The target was the polymer-forming cytoskeletal protein of Xylanibacillus composti, or possibly one domain of it.

Target sequence: MPMSMLGRKKPDEGKLDTLIGQGTEIEGVLRSTGSIRIEGTFSGKLETQGDITIGEQALAKSDMQARHVWIAGQVIGNVQTSGTLSILQGGSLRGDVSCHALVIEEGAFFEGKSHMLQEAAATKEQKAKTQ

Starting minibinder sequence: DPPEADVSLRRARKRGNLYEIEVDVDNPEPDTPVEPQPIIFAGKPLRIEPVRKNEVTLELDGRPITRASEKGKKRIRFVYESN

The predicted pose of the binder on its target:
Amino acid sequence: MPMSMLGRKKPDEGKLDTLIGQGTEIEGVLRSTGSIRIEGTFSGKLETQGDITIGEQALAKSDMQARHVWIAGQVIGNVQTSGTLSILQGGSLRGDVSCHALVIEEGAFFEGKSHMLQEAAATKEQKAKTQ
Amino acid sequence: DPPEADVSLRRARKRGNLYEIEVDVDNPEPDTPVEPQPIIFAGKPLRIEPVRKNEVTLELDGRPITRASEKGKKRIRFVYESN
């Protein structure tokens, strides 16, 4: 089928700090302040203040902590986001998740405990920010 | 402080025209409304609301189904069909 049948939206790829290419296998802890894209095989832990994208052919046996996460490949591990977790068509996630919004596309799979982050009506930091 | 009562998405998969959704019911006595968080499943809004102890309404694309868990179980399975 022509590529025009693939009109699904992709995350912003303009500012990429770390790329693990297809055919690469890494085990360990990867920490960054920017966006991480995994196209190969990664095991261990991924931590960033930016976004994580797991490509269609990627396998991540990894816990993750990020702002936004997009999963088009396979993830086995726990995912903690401060934003949106999106499991794209063909993607799968087995593990526990923490996110503000959860998007599971058609053809995606999720299994695990989900923890939807909620805004608390906390007043503890109301130190009267007045003059 | 112990966690508040909650319901949570446990499993979601769409196969052909079947939407398979499982929900866990933890400590299921809601005593204050909890604002729903956005869950989108296969392009449709999904809401999970506790109704009573061990009883949950799942609403997919505005279509509600209410089910109770069996005694002693925390997990409720919902199946929607699009045709």

Nothing was measured at the bench; all structures and effects on binding are a model's predictions.

L9R+K14R+F41V was strongly disfavored by the calculation relative to the starting design, which served as the first reference. In that design, binder L9 and F41 lay against target F110 and I104, respectively, and binder K14 formed a salt bridge with target E106. The mutant could not be placed reliably. Putting a charge at one hydrophobic contact while shrinking another was a plausible cause.

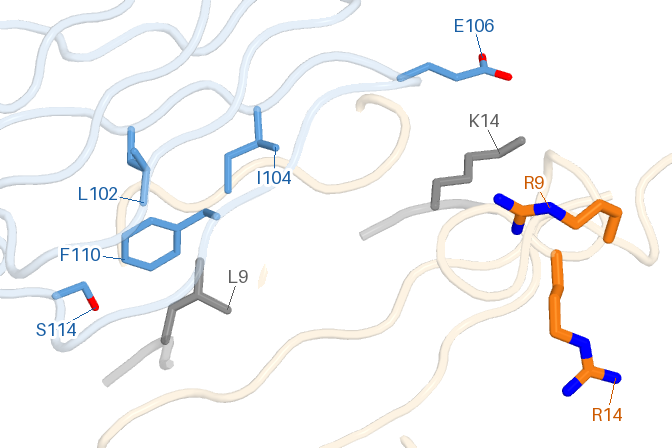
L9R and K14R on the reference pose near target I104, E106 and F110, with old side chains gray, new ones orange and target residues blue. These views use one predicted model apiece and draw its polar contacts as dashes; the discussion ignores those that don't recur across predictions.

R10Q+A12K+R13N+F41A was predicted to destabilize the complex severely. Binder R10 and A12 had made backbone hydrogen bonds with target G112 and F110, while binder R13 and F41 had touched target F109 and I104. No dependable pose emerged. Lysine may have crowded the paired strands, and alanine offered little hydrophobic surface, but the effects could not be separated.

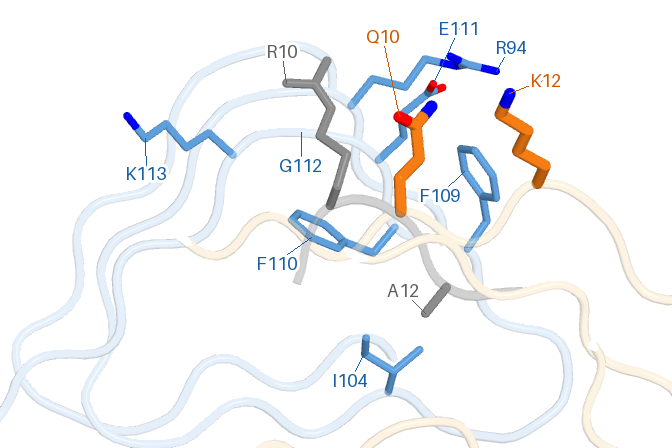
R10Q and A12K on the reference pose, beside target F109, F110 and G112.

The calculation strongly disfavored Q37L+P38A+A42R. In the reference, these three binder residues rested on target M116, A101 and E106, respectively, and the latter two also paired with the backbone of target L102 and I104. The mutant's position was uncertain. Losing proline's rigidity or adding a long arginine might have disturbed that pairing.

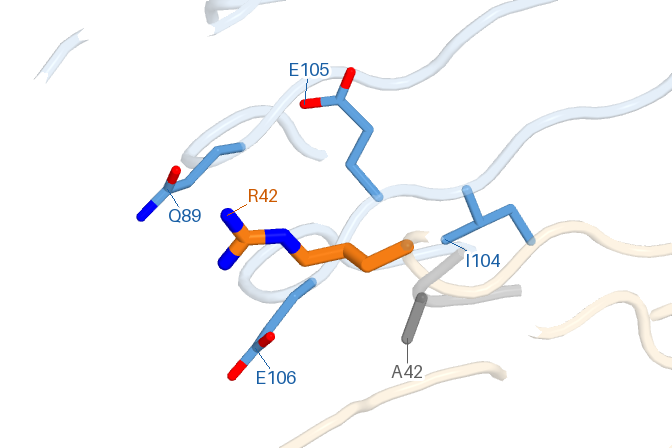
A42R on the reference pose, near target I104, E105 and E106.

R13V alone was predicted to destabilize the complex greatly. Binder R13 had lain against target F109, and with valine the model found no convincing arrangement. Valine generally suits a strand, so the result suggested a need for arginine's reach or its flat, charged end, both useful beside an aromatic ring.

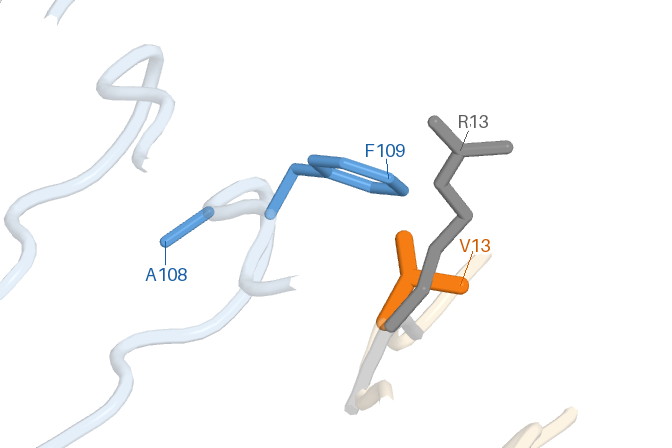
R13V with target A108 and F109.

E35Q+I40W+F41N was heavily disfavored by the calculation. Binder E35 had only grazed target Q118, whereas binder I40 and F41 had covered target V103 and I104. No trustworthy pose remained. A polar asparagine would be a poor partner for isoleucine, although the bulky tryptophan could also have contributed.

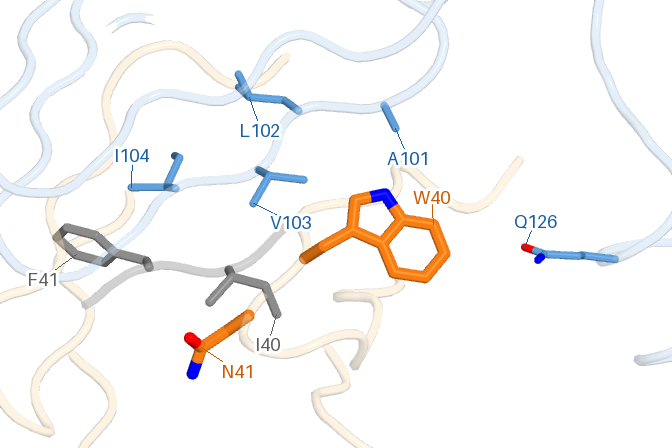
I40W and F41N beside target L102, V103 and I104.

For S8W+K14R+I40M, the model predicted a large destabilization. Binder S8 had made marginal contact with target S114, binder K14 had paired with target E106, and binder I40 had sat on target V103. The mutant had no reliable placement to inspect, but the jump from serine to tryptophan or an altered salt bridge might have been responsible.

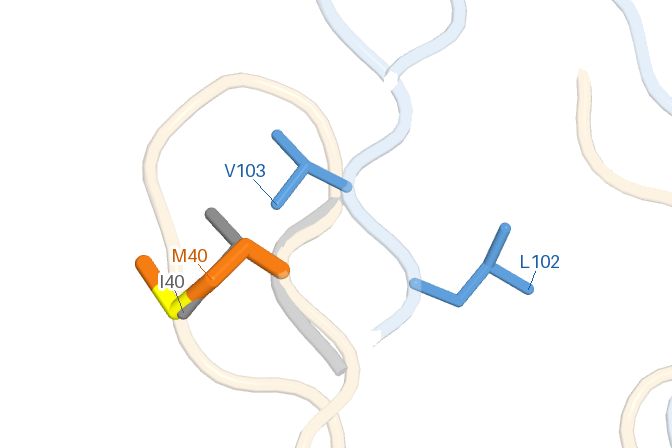
The I40M edit of this mutant, with target L102 and V103.

I40M by itself was predicted to leave stability about unchanged, and it was not kept. Like isoleucine, methionine touched target V103 and preserved the backbone hydrogen bonds to target L102 and I104. The preceding loss therefore probably arose from S8W, K14R or the combination of edits.

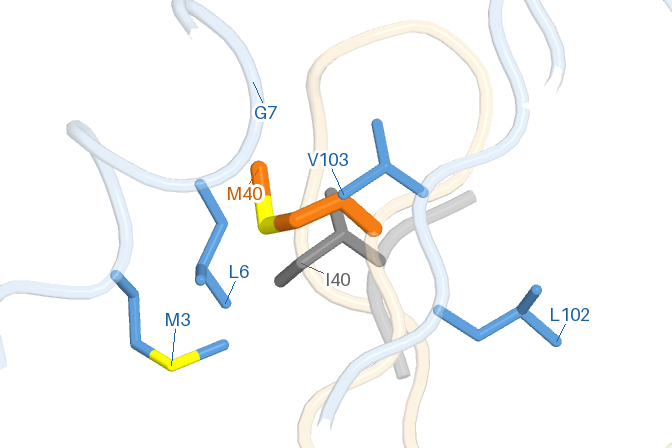
I40M with target L102 and V103, and M3, L6 and G7 nearby.

I39V was disfavored by the calculation. Binder I39 had packed against target M116, while valine, shorter by one carbon, only brushed target M116 and L102. This hydrophobic patch appeared to need the longer side chain.

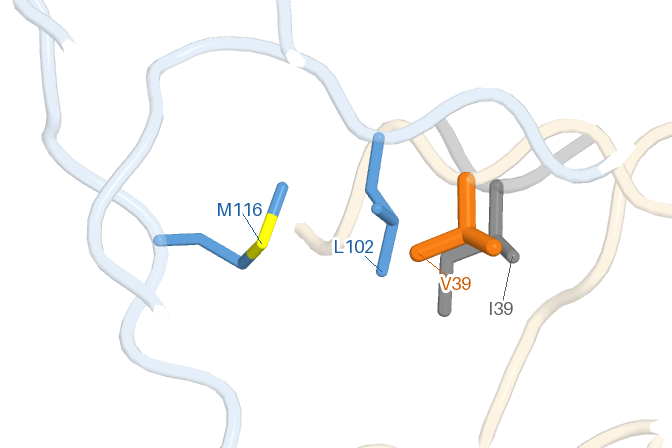
I39V with target L102 and M116.

R11Y+A12Q+Q37E was predicted to destabilize the complex sharply. Binder R11 had contacted target F109 and E111, binder A12 had paired with the backbone of target F110, and binder Q37 had touched target M116. The model could not settle on a pose. Extra bulk at position 12 or a new charge beside methionine were possible explanations.

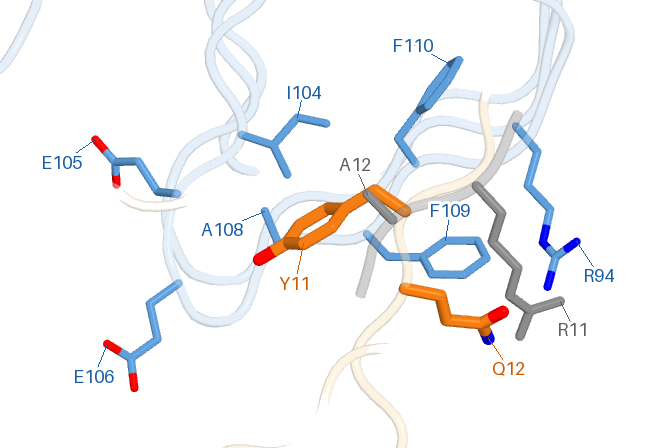
R11Y and A12Q on the reference pose, near target I104, F109 and F110.

P64R was strongly disfavored by the calculation. Binder P64 had no consistent contact with the target, yet the mutant lacked a credible bound pose. The contacts did not explain this; an effect on the binder's own fold was one possibility.

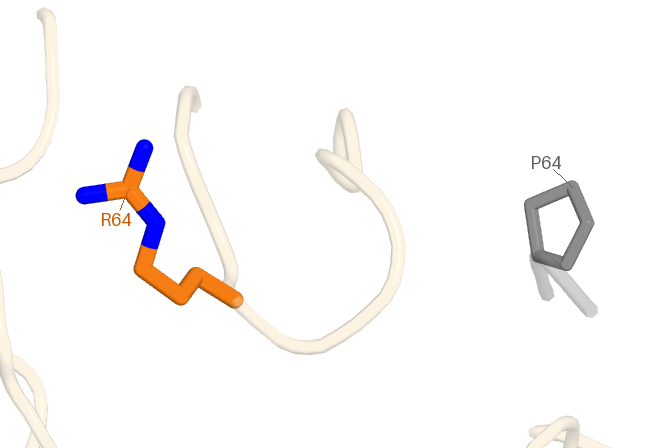
P64R on the reference pose, with no target residue close enough to draw.

R11F+K14F+I40T+Y80F was predicted to stabilize the complex and became the reference. Binder F14 gave up the lysine's salt bridge with target E106 but spread across target I104, E105, E106, G107 and A108. Binder F11 retained the contacts with target F109 and E111, binder T40 kept the backbone pairing and the contact with target V103, and binder F80 made no lasting contact. Elsewhere, binder A12 gained packing against target I104, and binder Y19 gained it against target E106 as binder A42 lost it. The aromatic ring's broad coverage of the target loop was an attractive explanation, but no edit was tested alone.

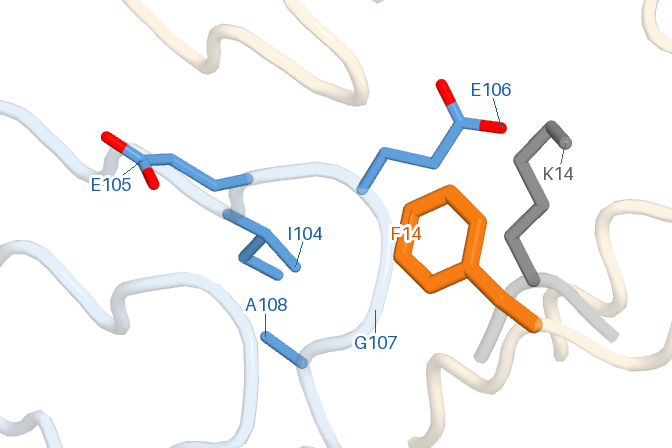
K14F beside the target stretch from I104 to A108.

The calculation favored P38Y, which was carried into the reference. Tyrosine touched target A101 and made a backbone hydrogen bond with target L102, just as proline had, so the contacts did not account for the gain. Tyrosine's greater compatibility with a β-strand may have helped.

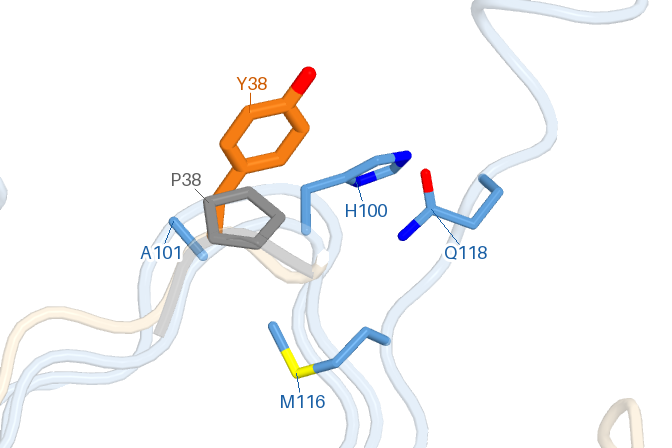
P38Y with target H100, A101, M116 and Q118.

P45L was predicted to destabilize the complex. Neither residue at binder position 45 touched the target consistently. Binder Y38 lost its contacts with target A101 and L102, while binder I39 gained one with target L102. The effect seemed indirect, perhaps through the loss of a proline that shaped the binder's backbone.

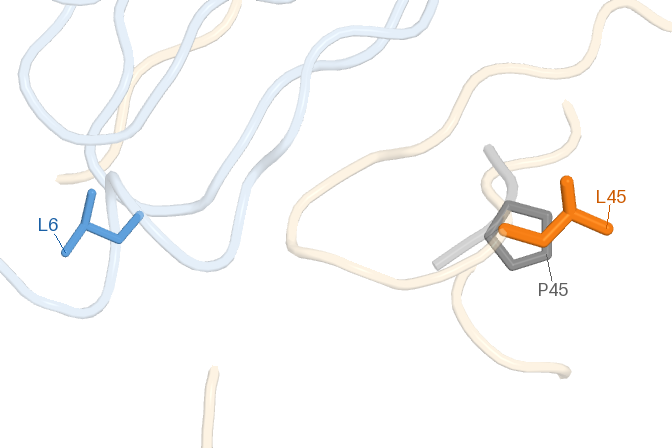
P45L with target L6.

P3I+A12V+F41W was heavily disfavored by the calculation. Binder V12 touched target F109 but lacked alanine's packing on target I104 and its backbone bond to target F110. The pose shifted: target G112 paired with binder L9 instead of R10, and target S114 bonded to binder V7 instead of L9. Binder W41 still met target I104, and the edit at position 3 lost only a glancing contact with target H115. The strand appeared to have slipped in register, possibly because branched valine did not fit where alanine had.

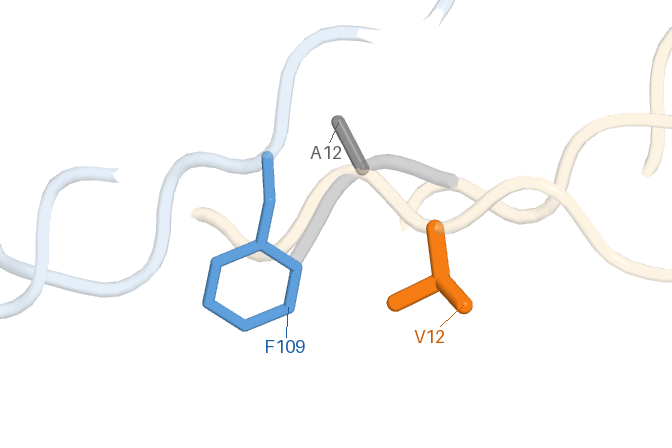
A12V near target F109, with the reference binder laid onto the mutant's pose.

A large destabilization was predicted for F11Y+A12I+Y19K+T40W. Binder I12 made only faint contact with target F110, without the backbone bond or the packing on target I104. Binder Y11 kept target E111 but lost F109, and binder K19 lacked the hydrogen bond and packing that tyrosine had provided to target E106. Binder W40 preserved the contacts of threonine, but the pose moved and binder Y38 disengaged. The result again suggested limited room at position 12, though the other edits could have shared the blame.

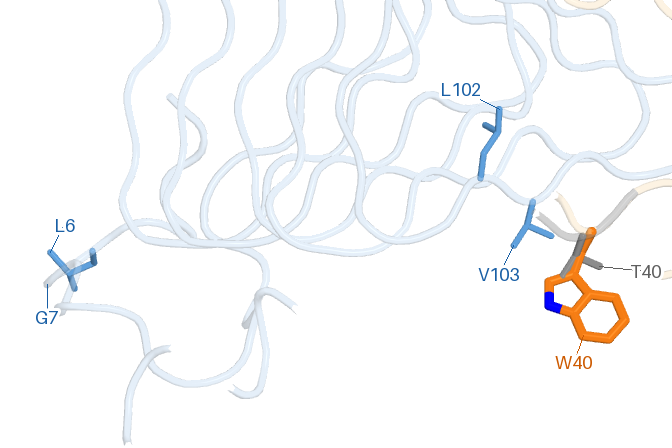
T40W with target L102, V103, L6 and G7.

L60F was roughly neutral in the calculation and was not adopted. Neither side chain had a persistent target contact. Binder Q37 gained a hydrogen bond to target S114 and binder I39 reached target L102, while binder Y38 lost its contacts with target A101 and L102. These changes may have offset one another.

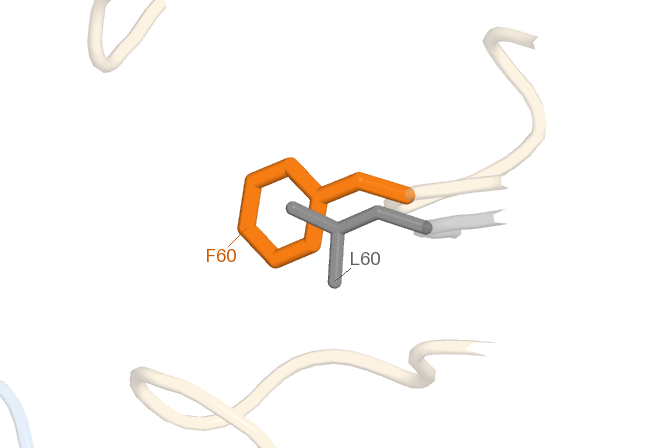
L60F, with no target residue near enough to draw.

R47K+N54G+L60F was predicted to stabilize the complex and became the reference. None of the edited residues contacted the target steadily, before or after. The interface rearranged as it had with L60F alone, except that binder Q37 also bonded to the backbone of target S114. Since L60F had been neutral, the gain probably required R47K, N54G or both, perhaps in concert with F60. Glycine might have eased a binder loop, but the contacts did not establish a mechanism.

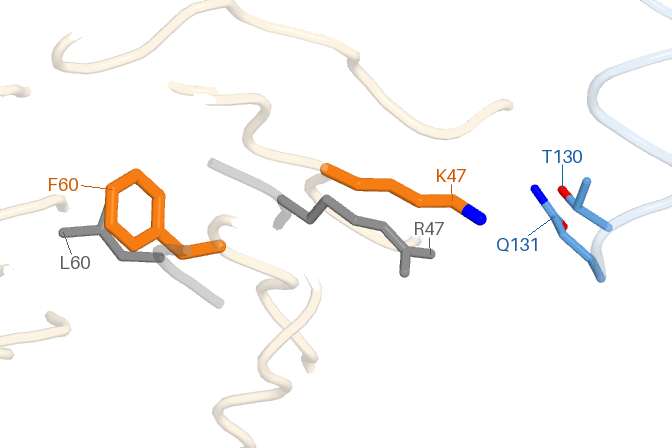
R47K and L60F with target T130 and Q131.

This mutant was the best design overall, and the calculation favored it greatly over the start. It carried R11F+K14F+P38Y+I40T+R47K+N54G+L60F+Y80F, and its interface was modelled with confidence.

Final sequence: DPPEADVSLRFARFRGNLYEIEVDVDNPEPDTPVEPQYITFAGKPLKIEPVRKGEVTLEFDGRPITRASEKGKKRIRFVFESN

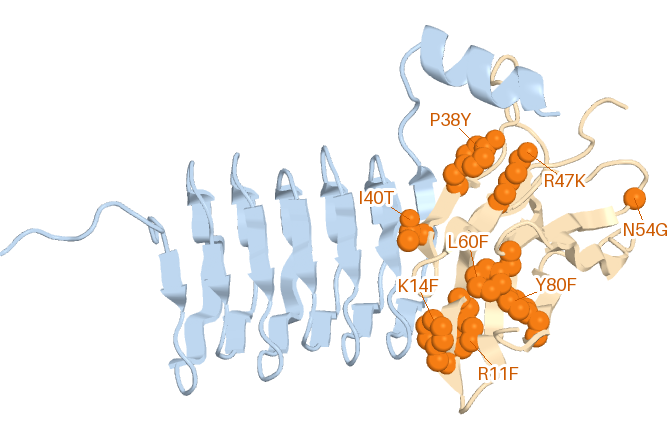
The final complex, with the target pale blue, the binder pale orange and side chains that differ from the start as orange spheres.

The predictions favored a binder that paired two strands with the target's backbone. On one, binder L9, R10 and A12 bonded to target S114, G112 and F110. On the other, binder T40 and the adjoining loop residue A42 bonded to the target stretch from L102 to I104.

Around this frame, the favored design placed hydrophobic side chains at binder L9 against target F110, binder F41 against target I104, and binder I39 near target L102, where valine did worse. Binder F11 and the long R13 shared target F109, the aromatic binder F14 covered target I104 to A108, and binder position 40 accepted isoleucine, methionine or threonine against target V103. Polar contacts joined binder Y19 to target E106 and binder Q37 to target S114, with a salt bridge from binder E35 to target K124.

The calculations argued against valine at binder positions 13 and 39, and against P45L and P64R despite their lack of steady target contacts. They also disfavored every mutant that enlarged binder A12 or replaced binder F41, although those edits always came with others.